A phenylalanine on one of the target's helices sat at the heart of this site, between a patch of leucines and two arginine-bearing loops. The target was an RNase III domain-containing protein from Polyporaceae (possibly a single domain of it), and the binder was a 63-residue minibinder. Every structure and outcome here was computed, and none was tested by experiment.

Target sequence: MAAQVPPAPMLRGDALLIVFVHYTAPPANDPVFGGCDRLQLLGRSMLRAAYATAVLNRNPDLRGTAFERQTDETLQGFAARWVSAYRWRQFMRAVPPRVNMYDPQETMRILETYAGAVVAQGYPGLAGQAALFGWIQVLVNMS

Starting binder: SVKERLLKLFENDGSKEAKFFRESLEKAETKDEFEAFIAFLRIHGGQPQKTLDELEEFVKENF

Modelled complex:
Amino acid sequence: MAAQVPPAPMLRGDALLIVFVHYTAPPANDPVFGGCDRLQLLGRSMLRAAYATAVLNRNPDLRGTAFERQTDETLQGFAARWVSAYRWRQFMRAVPPRVNMYDPQETMRILETYAGAVVAQGYPGLAGQAALFGWIQVLVNMS
Amino acid sequence: SVKERLLKLFENDGSKEAKFFRESLEKAETKDEFEAFIAFLRIHGGQPQKTLDELEEFVKENF
Repeated sequence: MAAQVPPAPMLRGDALLIVFVHYTAPPANDPVFGGCDRLQLLGRSMLRAAYATAVLNRNPDLRGTAFERQTDETLQGFAARWVSAYRWRQFMRAVPPRVNMYDPQETMRILETYAGAVVAQGYPGLAGQAALFGWIQVLVNMS
Repeated sequence: SVKERLLKLFENDGSKEAKFFRESLEKAETKDEFEAFIAFLRIHGGQPQKTLDELEEFVKENF
């Protein structure tokens, strides 16, 4: 076994079809998930909350601006490592020819959109958020 | 033939998930890409663990 990351939370079928499409393609309009742009926006907020929580749990002495600075400065690097370990770029569809999926912003968007789907598929209630927070905590702990 | 073996998992499956998996698999060509595909299936594909272990070995043996 060569698992460098924990299994990501399973996405339900329609979510797979929405998360792994480039945002420049015509947007989906799924009744539960909407489209990848909506999932990315949700995931941007929720991923940062989950990551900040995980960092605080690992580093309870960080305070104030030092805590904010560390979380802001490290997430993109970890996102690149995690997305690469999951090999998610291989599953992206409708990527324009000139887009580099190794660009840090493109890489971050994959993780954010995935995180949004994890949250959204757990509605109503908080099960999706709990799944995201647990997953990100394990990822941070294994880093 | 690795691709053909993996495609059998989705033959006669009309679901949206199966369509996604078939499309992703058609693009795969290298050992690493087939291994990544199997890892992705472990998470999303609903396949028995033994089946995925055997397919992982099959990929290794054919590359």

The binder began with its second and third helices against the target. Its F20 and F40 touched that phenylalanine, the target's F91, while its I43 lay against the target's P7, A8 and M10. Binder H44 hydrogen-bonded to the target's Y114 and L11 backbone. Edits always refer to binder residues.

## S24 and E33

S24→Q + E33→N was predicted to improve binding. On helix 2, serine had only rested against the target's F91, whereas glutamine also hydrogen-bonded to its backbone. On helix 3, asparagine kept the backbone hydrogen bond to the target's Q90 and added another. Binder K27 and D32 also picked up the target's Q90 backbone and R87, respectively. Amides suit such exposed polar groups, though neither edit could be credited alone. This became the working design.

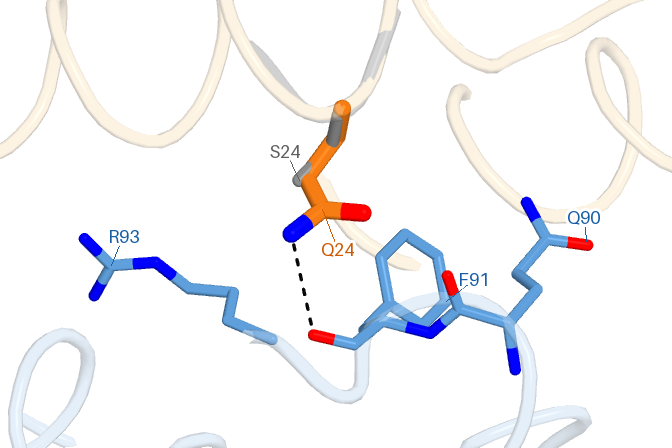
S24→Q beside the target's Q90, F91 and R93, with the old side chain gray, the new one orange and target residues blue. These views use one predicted model apiece and draw its polar contacts as dashes; only those that persist from model to model count as bonds in the text.

## K27 and A36

Introducing K27→Y + A36→E brought a large decline in predicted binding. Lysine had hydrogen-bonded to the target's backbone at Q90 and M92, and alanine had sat against its R87. The model could not place the variant reliably, so any lost bond or crowding was conjecture.

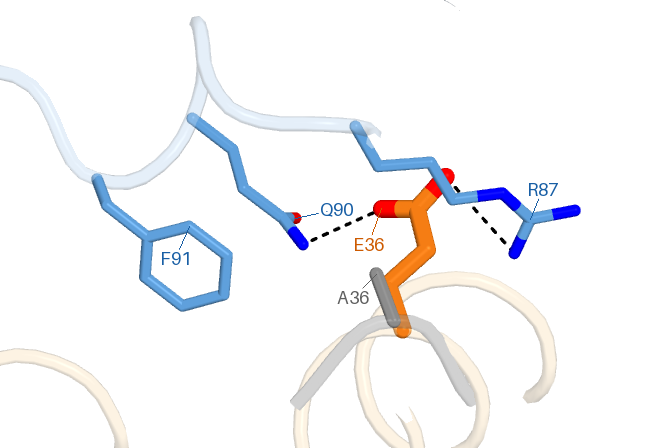
A36→E with the target's R87, Q90 and F91.

## Q24 and E35

For the Q24→K + E35→D variant, predicted binding deteriorated sharply. Lysine traded the bond to the target's F91 backbone for bonds at Q90 and M92, which binder K27 lost, suggesting competition between the lysines. Binder E23 also lost its salt bridge to the target's R93. Aspartate, like glutamate, only grazed the target's R87.

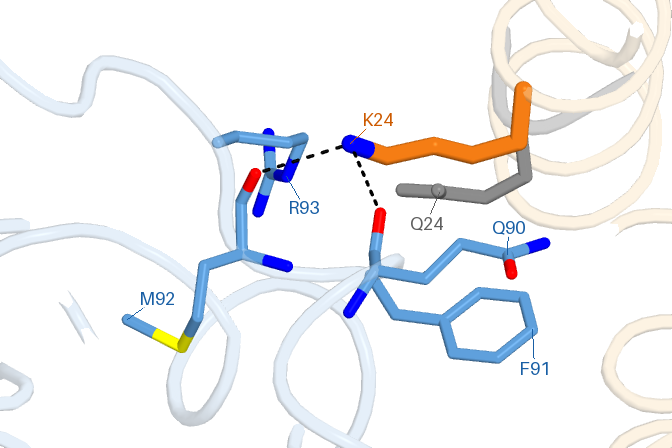
Q24→K with the target's Q90, F91, M92 and R93.

## E17 and A36

Per the model, E17→K + A36→D probably impaired recognition of the target. Glutamate had skimmed the target's G13, and lysine now touched its L16. Aspartate formed a salt bridge with the target's R87 and a hydrogen bond with Q90. However, binder D32 lost R87, E23 lost R93, and K27 lost the M92 backbone. The new contacts seemed to displace existing ones.

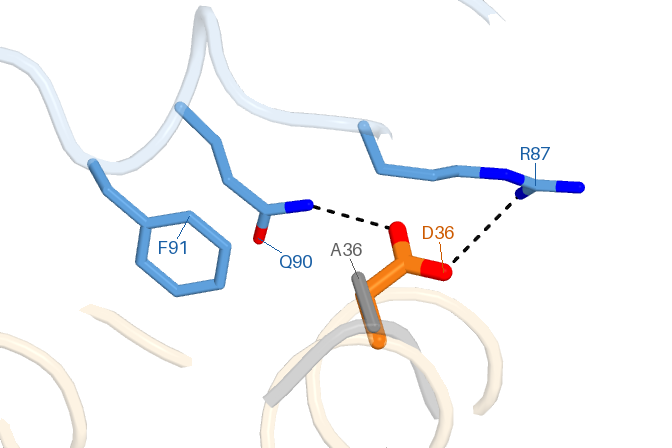
A36→D with the target's R87, Q90 and F91.

## K16 and E35

With K16→P + E35→R, the binder was predicted to bind far less readily. Lysine had paired with the target's D14 and leaned on its L17. No trustworthy complex emerged, but proline can disrupt a helix, and arginine at 35 would have brought like charge near the target's R87.

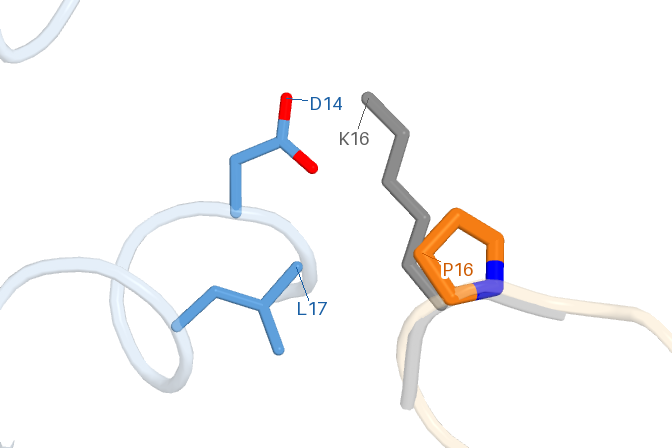
K16→P, laid onto the earlier design's pose, with the target's D14 and L17.

## F21 and F37

F21→L + F37→W was expected to impair binding severely. Binder F21 had contacted the target's L16, while F37 only brushed its Q90 and F91. The variant's placement was uncertain. Shrinking one hydrophobic side chain and enlarging another may have disturbed the packing of the binder's helices.

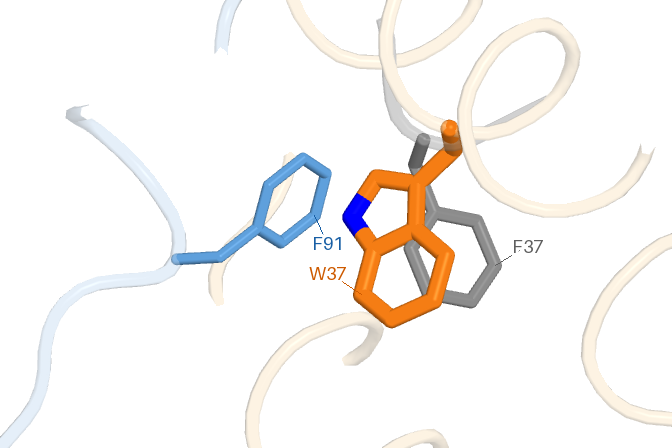
F37→W with the target's F91.

## K16, E23 and A36

Introducing K16→T + E23→V + A36→L gave a steep predicted decline in binding, with no dependable pose. Threonine and valine could not replace the salt bridges to the target's D14 and R93, and leucine added bulk beside its R87. Any of these could have contributed.

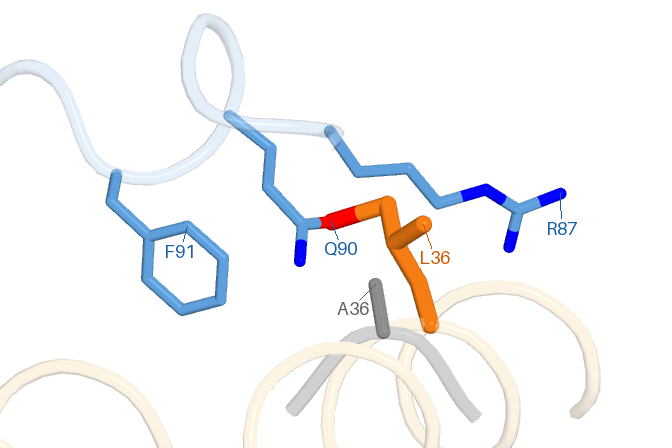
A36→L with the target's R87, Q90 and F91.

## E17, K27 and A39

For the E17→A + K27→R + A39→Q variant, binding was predicted to improve. Alanine at 39 had scarcely reached the target's R87, but glutamine hydrogen-bonded to its A85 backbone and lay against Y86. Arginine kept the bond to the target's M92 backbone, though not Q90, and position 17 stayed peripheral. Binder K16 exchanged its D14 salt bridge for packing against the target's G13 and D14, and K19 met the target's L17.

Glutamine's longer reach was a plausible cause, although no variant isolated it. All three edits entered the working design.

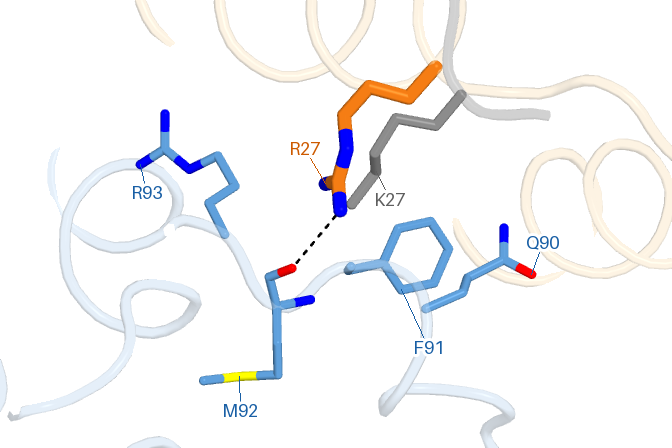
K27→R with the target's Q90, F91, M92 and R93.

## A17 and Q24

Per the model, A17→L + Q24→H probably impaired recognition greatly. Leucine gained contact with the target's L16, while histidine bonded to its Q90 instead of the F91 backbone. Binder K16 returned to its salt bridge, and K19 left the target's L17. As with lysine at 24, the F91 bond was gone, hinting that glutamine's geometry mattered.

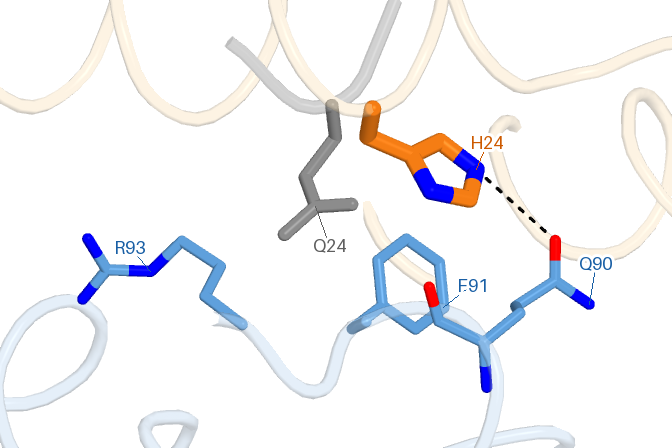
Q24→H with the target's Q90, F91 and R93.

## F20, E35 and F40

Carrying F20→D + E35→R + F40→W, the binder was expected to bind much less readily and could not be positioned reliably. Both phenylalanines had nestled against the target's L16, F20 and F91, a poor setting for a charge and perhaps a tight one for tryptophan. Arginine also removed the salt bridge that E35 made with the target's R87 in the working design.

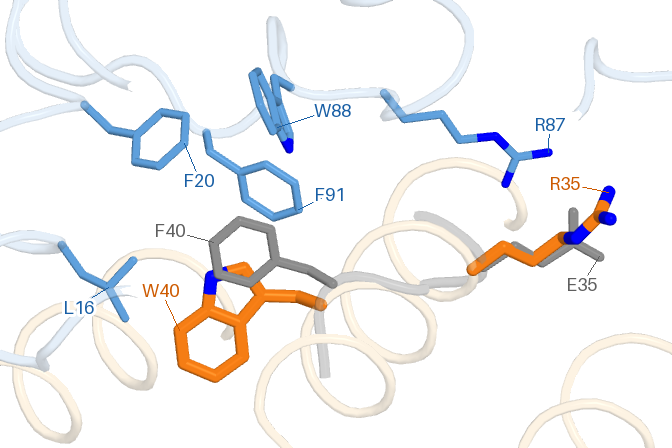
F40→W and E35→R, laid onto the earlier design's pose, with the target's L16, F20, R87, W88 and F91.

## K16, F21 and Q39

K16→R + F21→D + Q39→H was predicted to weaken binding greatly, leaving no credible complex. Arginine preserved the charge near the target's D14, but aspartate replaced a hydrophobic contact with its L16. Histidine may also have been unable to reproduce glutamine's bond to the target's A85.

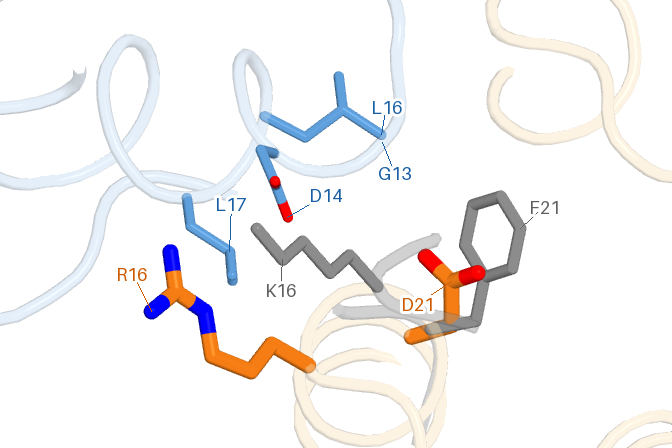
K16→R and F21→D with the target's G13, D14, L16 and L17.

## F37, Q39 and F40

Introducing F37→Y + Q39→A + F40→Y produced a large predicted loss of binding and an uncertain pose. Alanine gave up glutamine's reach to the target's A85 and Y86. Both tyrosines added hydroxyls near its F91, potentially costly at position 40, whose surroundings were hydrophobic.

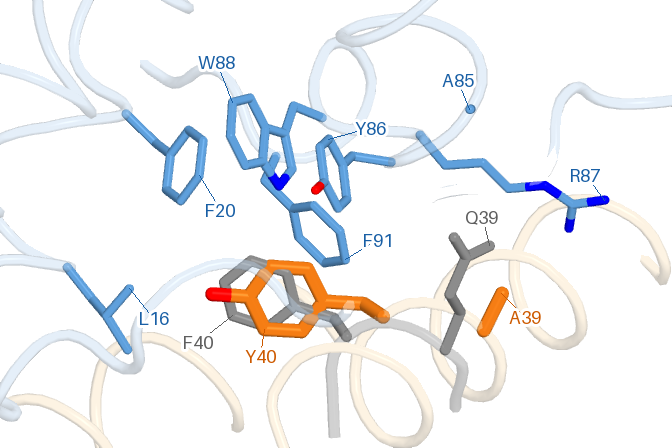
F40→Y and Q39→A with the target's L16, F20, A85, Y86, R87, W88 and F91.

## F20 and E23

For the F20→M + E23→Q variant, computed binding deteriorated badly. Methionine kept the target's L16 and L17 and touched R93, but lost the target's aromatic F20 and F91. Neutral glutamine lost the R93 salt bridge and found no steady partner. New hydrogen bonds from binder R27 and Q39 apparently did not compensate.

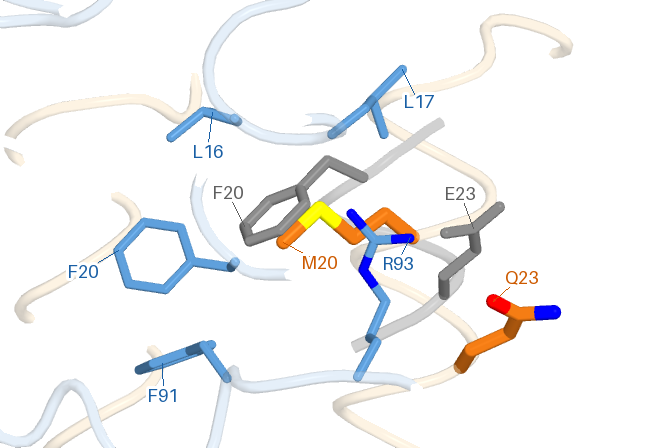
F20→M and E23→Q with the target's L16, L17, F20, F91 and R93.

## K19 and N33

Per the model, K19→M + N33→L probably damaged recognition severely. Lysine had rested on the target's L17, and asparagine had bonded to its Q90. No pose was convincing, but leucine's side chain cannot hydrogen-bond, making it the likelier culprit.

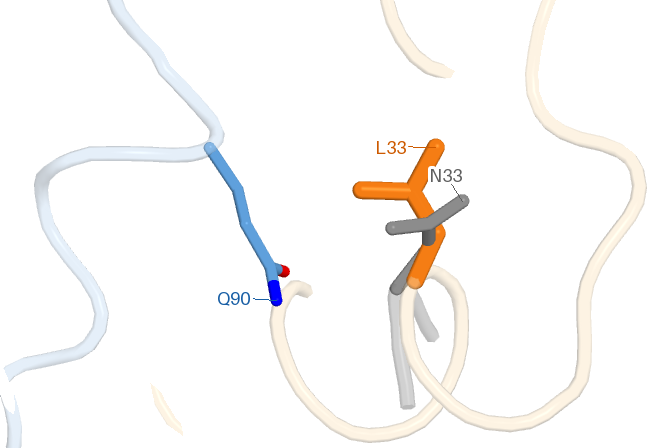
N33→L with the target's Q90.

## F21, E23 and E35

With F21→I + E23→I + E35→D, the binder was predicted to bind far less readily. Position 21 lost the target's L16, and the salt bridges from 23 to R93 and from 35 to R87 dwindled to glancing contacts. Aspartate kept the charge but perhaps lacked the reach. Binder Q24 and N33 also lost their backbone bonds with the target's F91 and Q90.

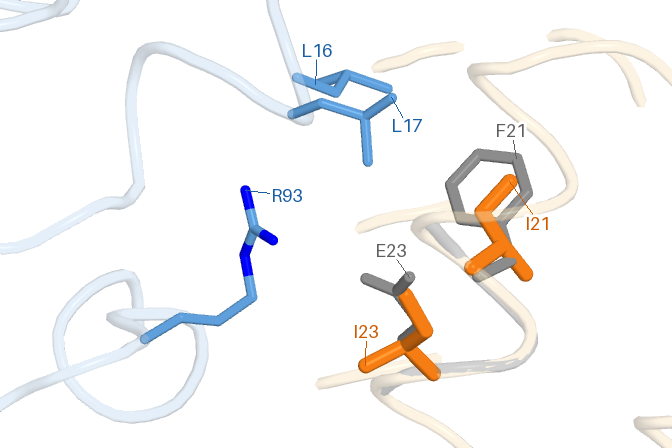
E23→I and F21→I with the target's L16, L17 and R93.

## E23 and A36

E23→Q + A36→Y was expected to impair binding heavily, and the binder's position was unresolved. Glutamine removed the charge facing the target's R93, while tyrosine put a large ring beside its R87. Every larger residue tried at 36 had accompanied a decline, suggesting limited room, though none was tried alone.

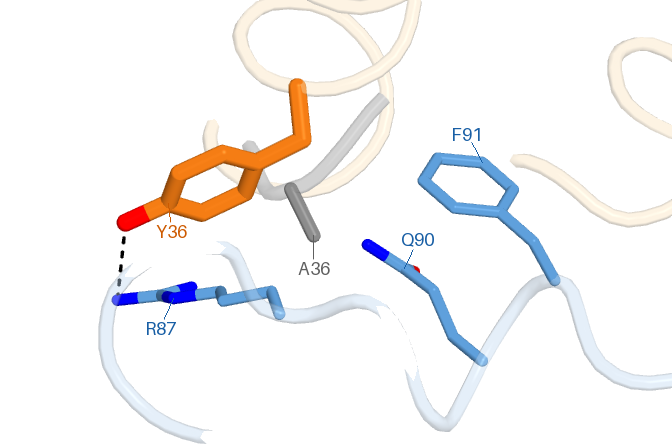
A36→Y with the target's R87, Q90 and F91.

## F21 and D32

Introducing F21→M + D32→S led to a steep fall in predicted binding. Methionine did not hold the target's L16, and serine was too short and neutral to replace the R87 salt bridge. Binder H44 also lost its bond to the target's L11 backbone, a change the local contacts did not explain.

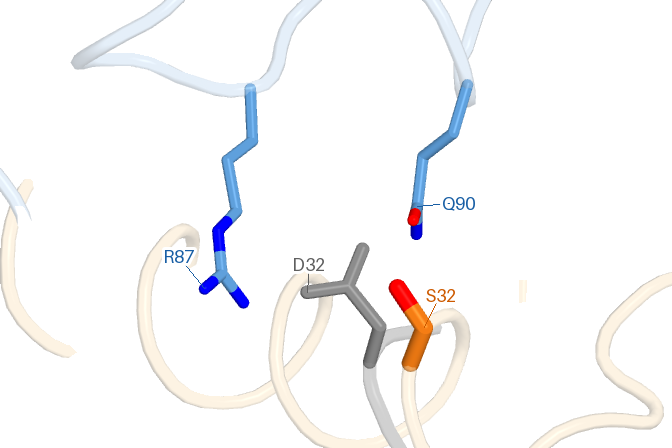
D32→S with the target's R87 and Q90.

## What the predictions favored

The best design carried S24→Q + E33→N + E17→A + K27→R + A39→Q. It had a confidently modelled interface and was predicted to bind far better than the start.

Final binder: SVKERLLKLFENDGSKAAKFFREQLERAETKDNFEAFIQFLRIHGGQPQKTLDELEEFVKENF

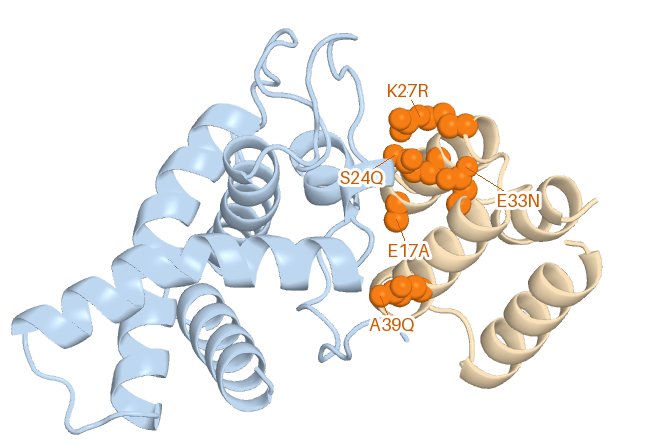
The final complex, with the target pale blue, the binder pale orange and side chains that differ from the start as orange spheres.

Because edits always came in groups, each preference was an inference. The predictions favored phenylalanines at binder positions 20, 21 and 40, covering the hydrophobic patch formed by the target's L16, L17, F20, W88 and F91. Binder I43 and H44 held the target's N-terminal loop, with H44 also bonding to Y114, but neither was varied.

Around that core, the predictions favored acids facing the target's arginines: E23 for R93, and D32 and E35 for R87. They also favored hydrogen-bonding side chains of suitable length, with binder Q24, R27 and Q39 reaching the target's backbone at F91, M92 and A85, and N33 meeting Q90. Alanine was preferred at 17 and 36. The changes to avoid were replacing the core phenylalanines, removing or reversing the acidic charges, putting proline in helix 2, enlarging position 36, and adding contacts that displaced a neighbor's.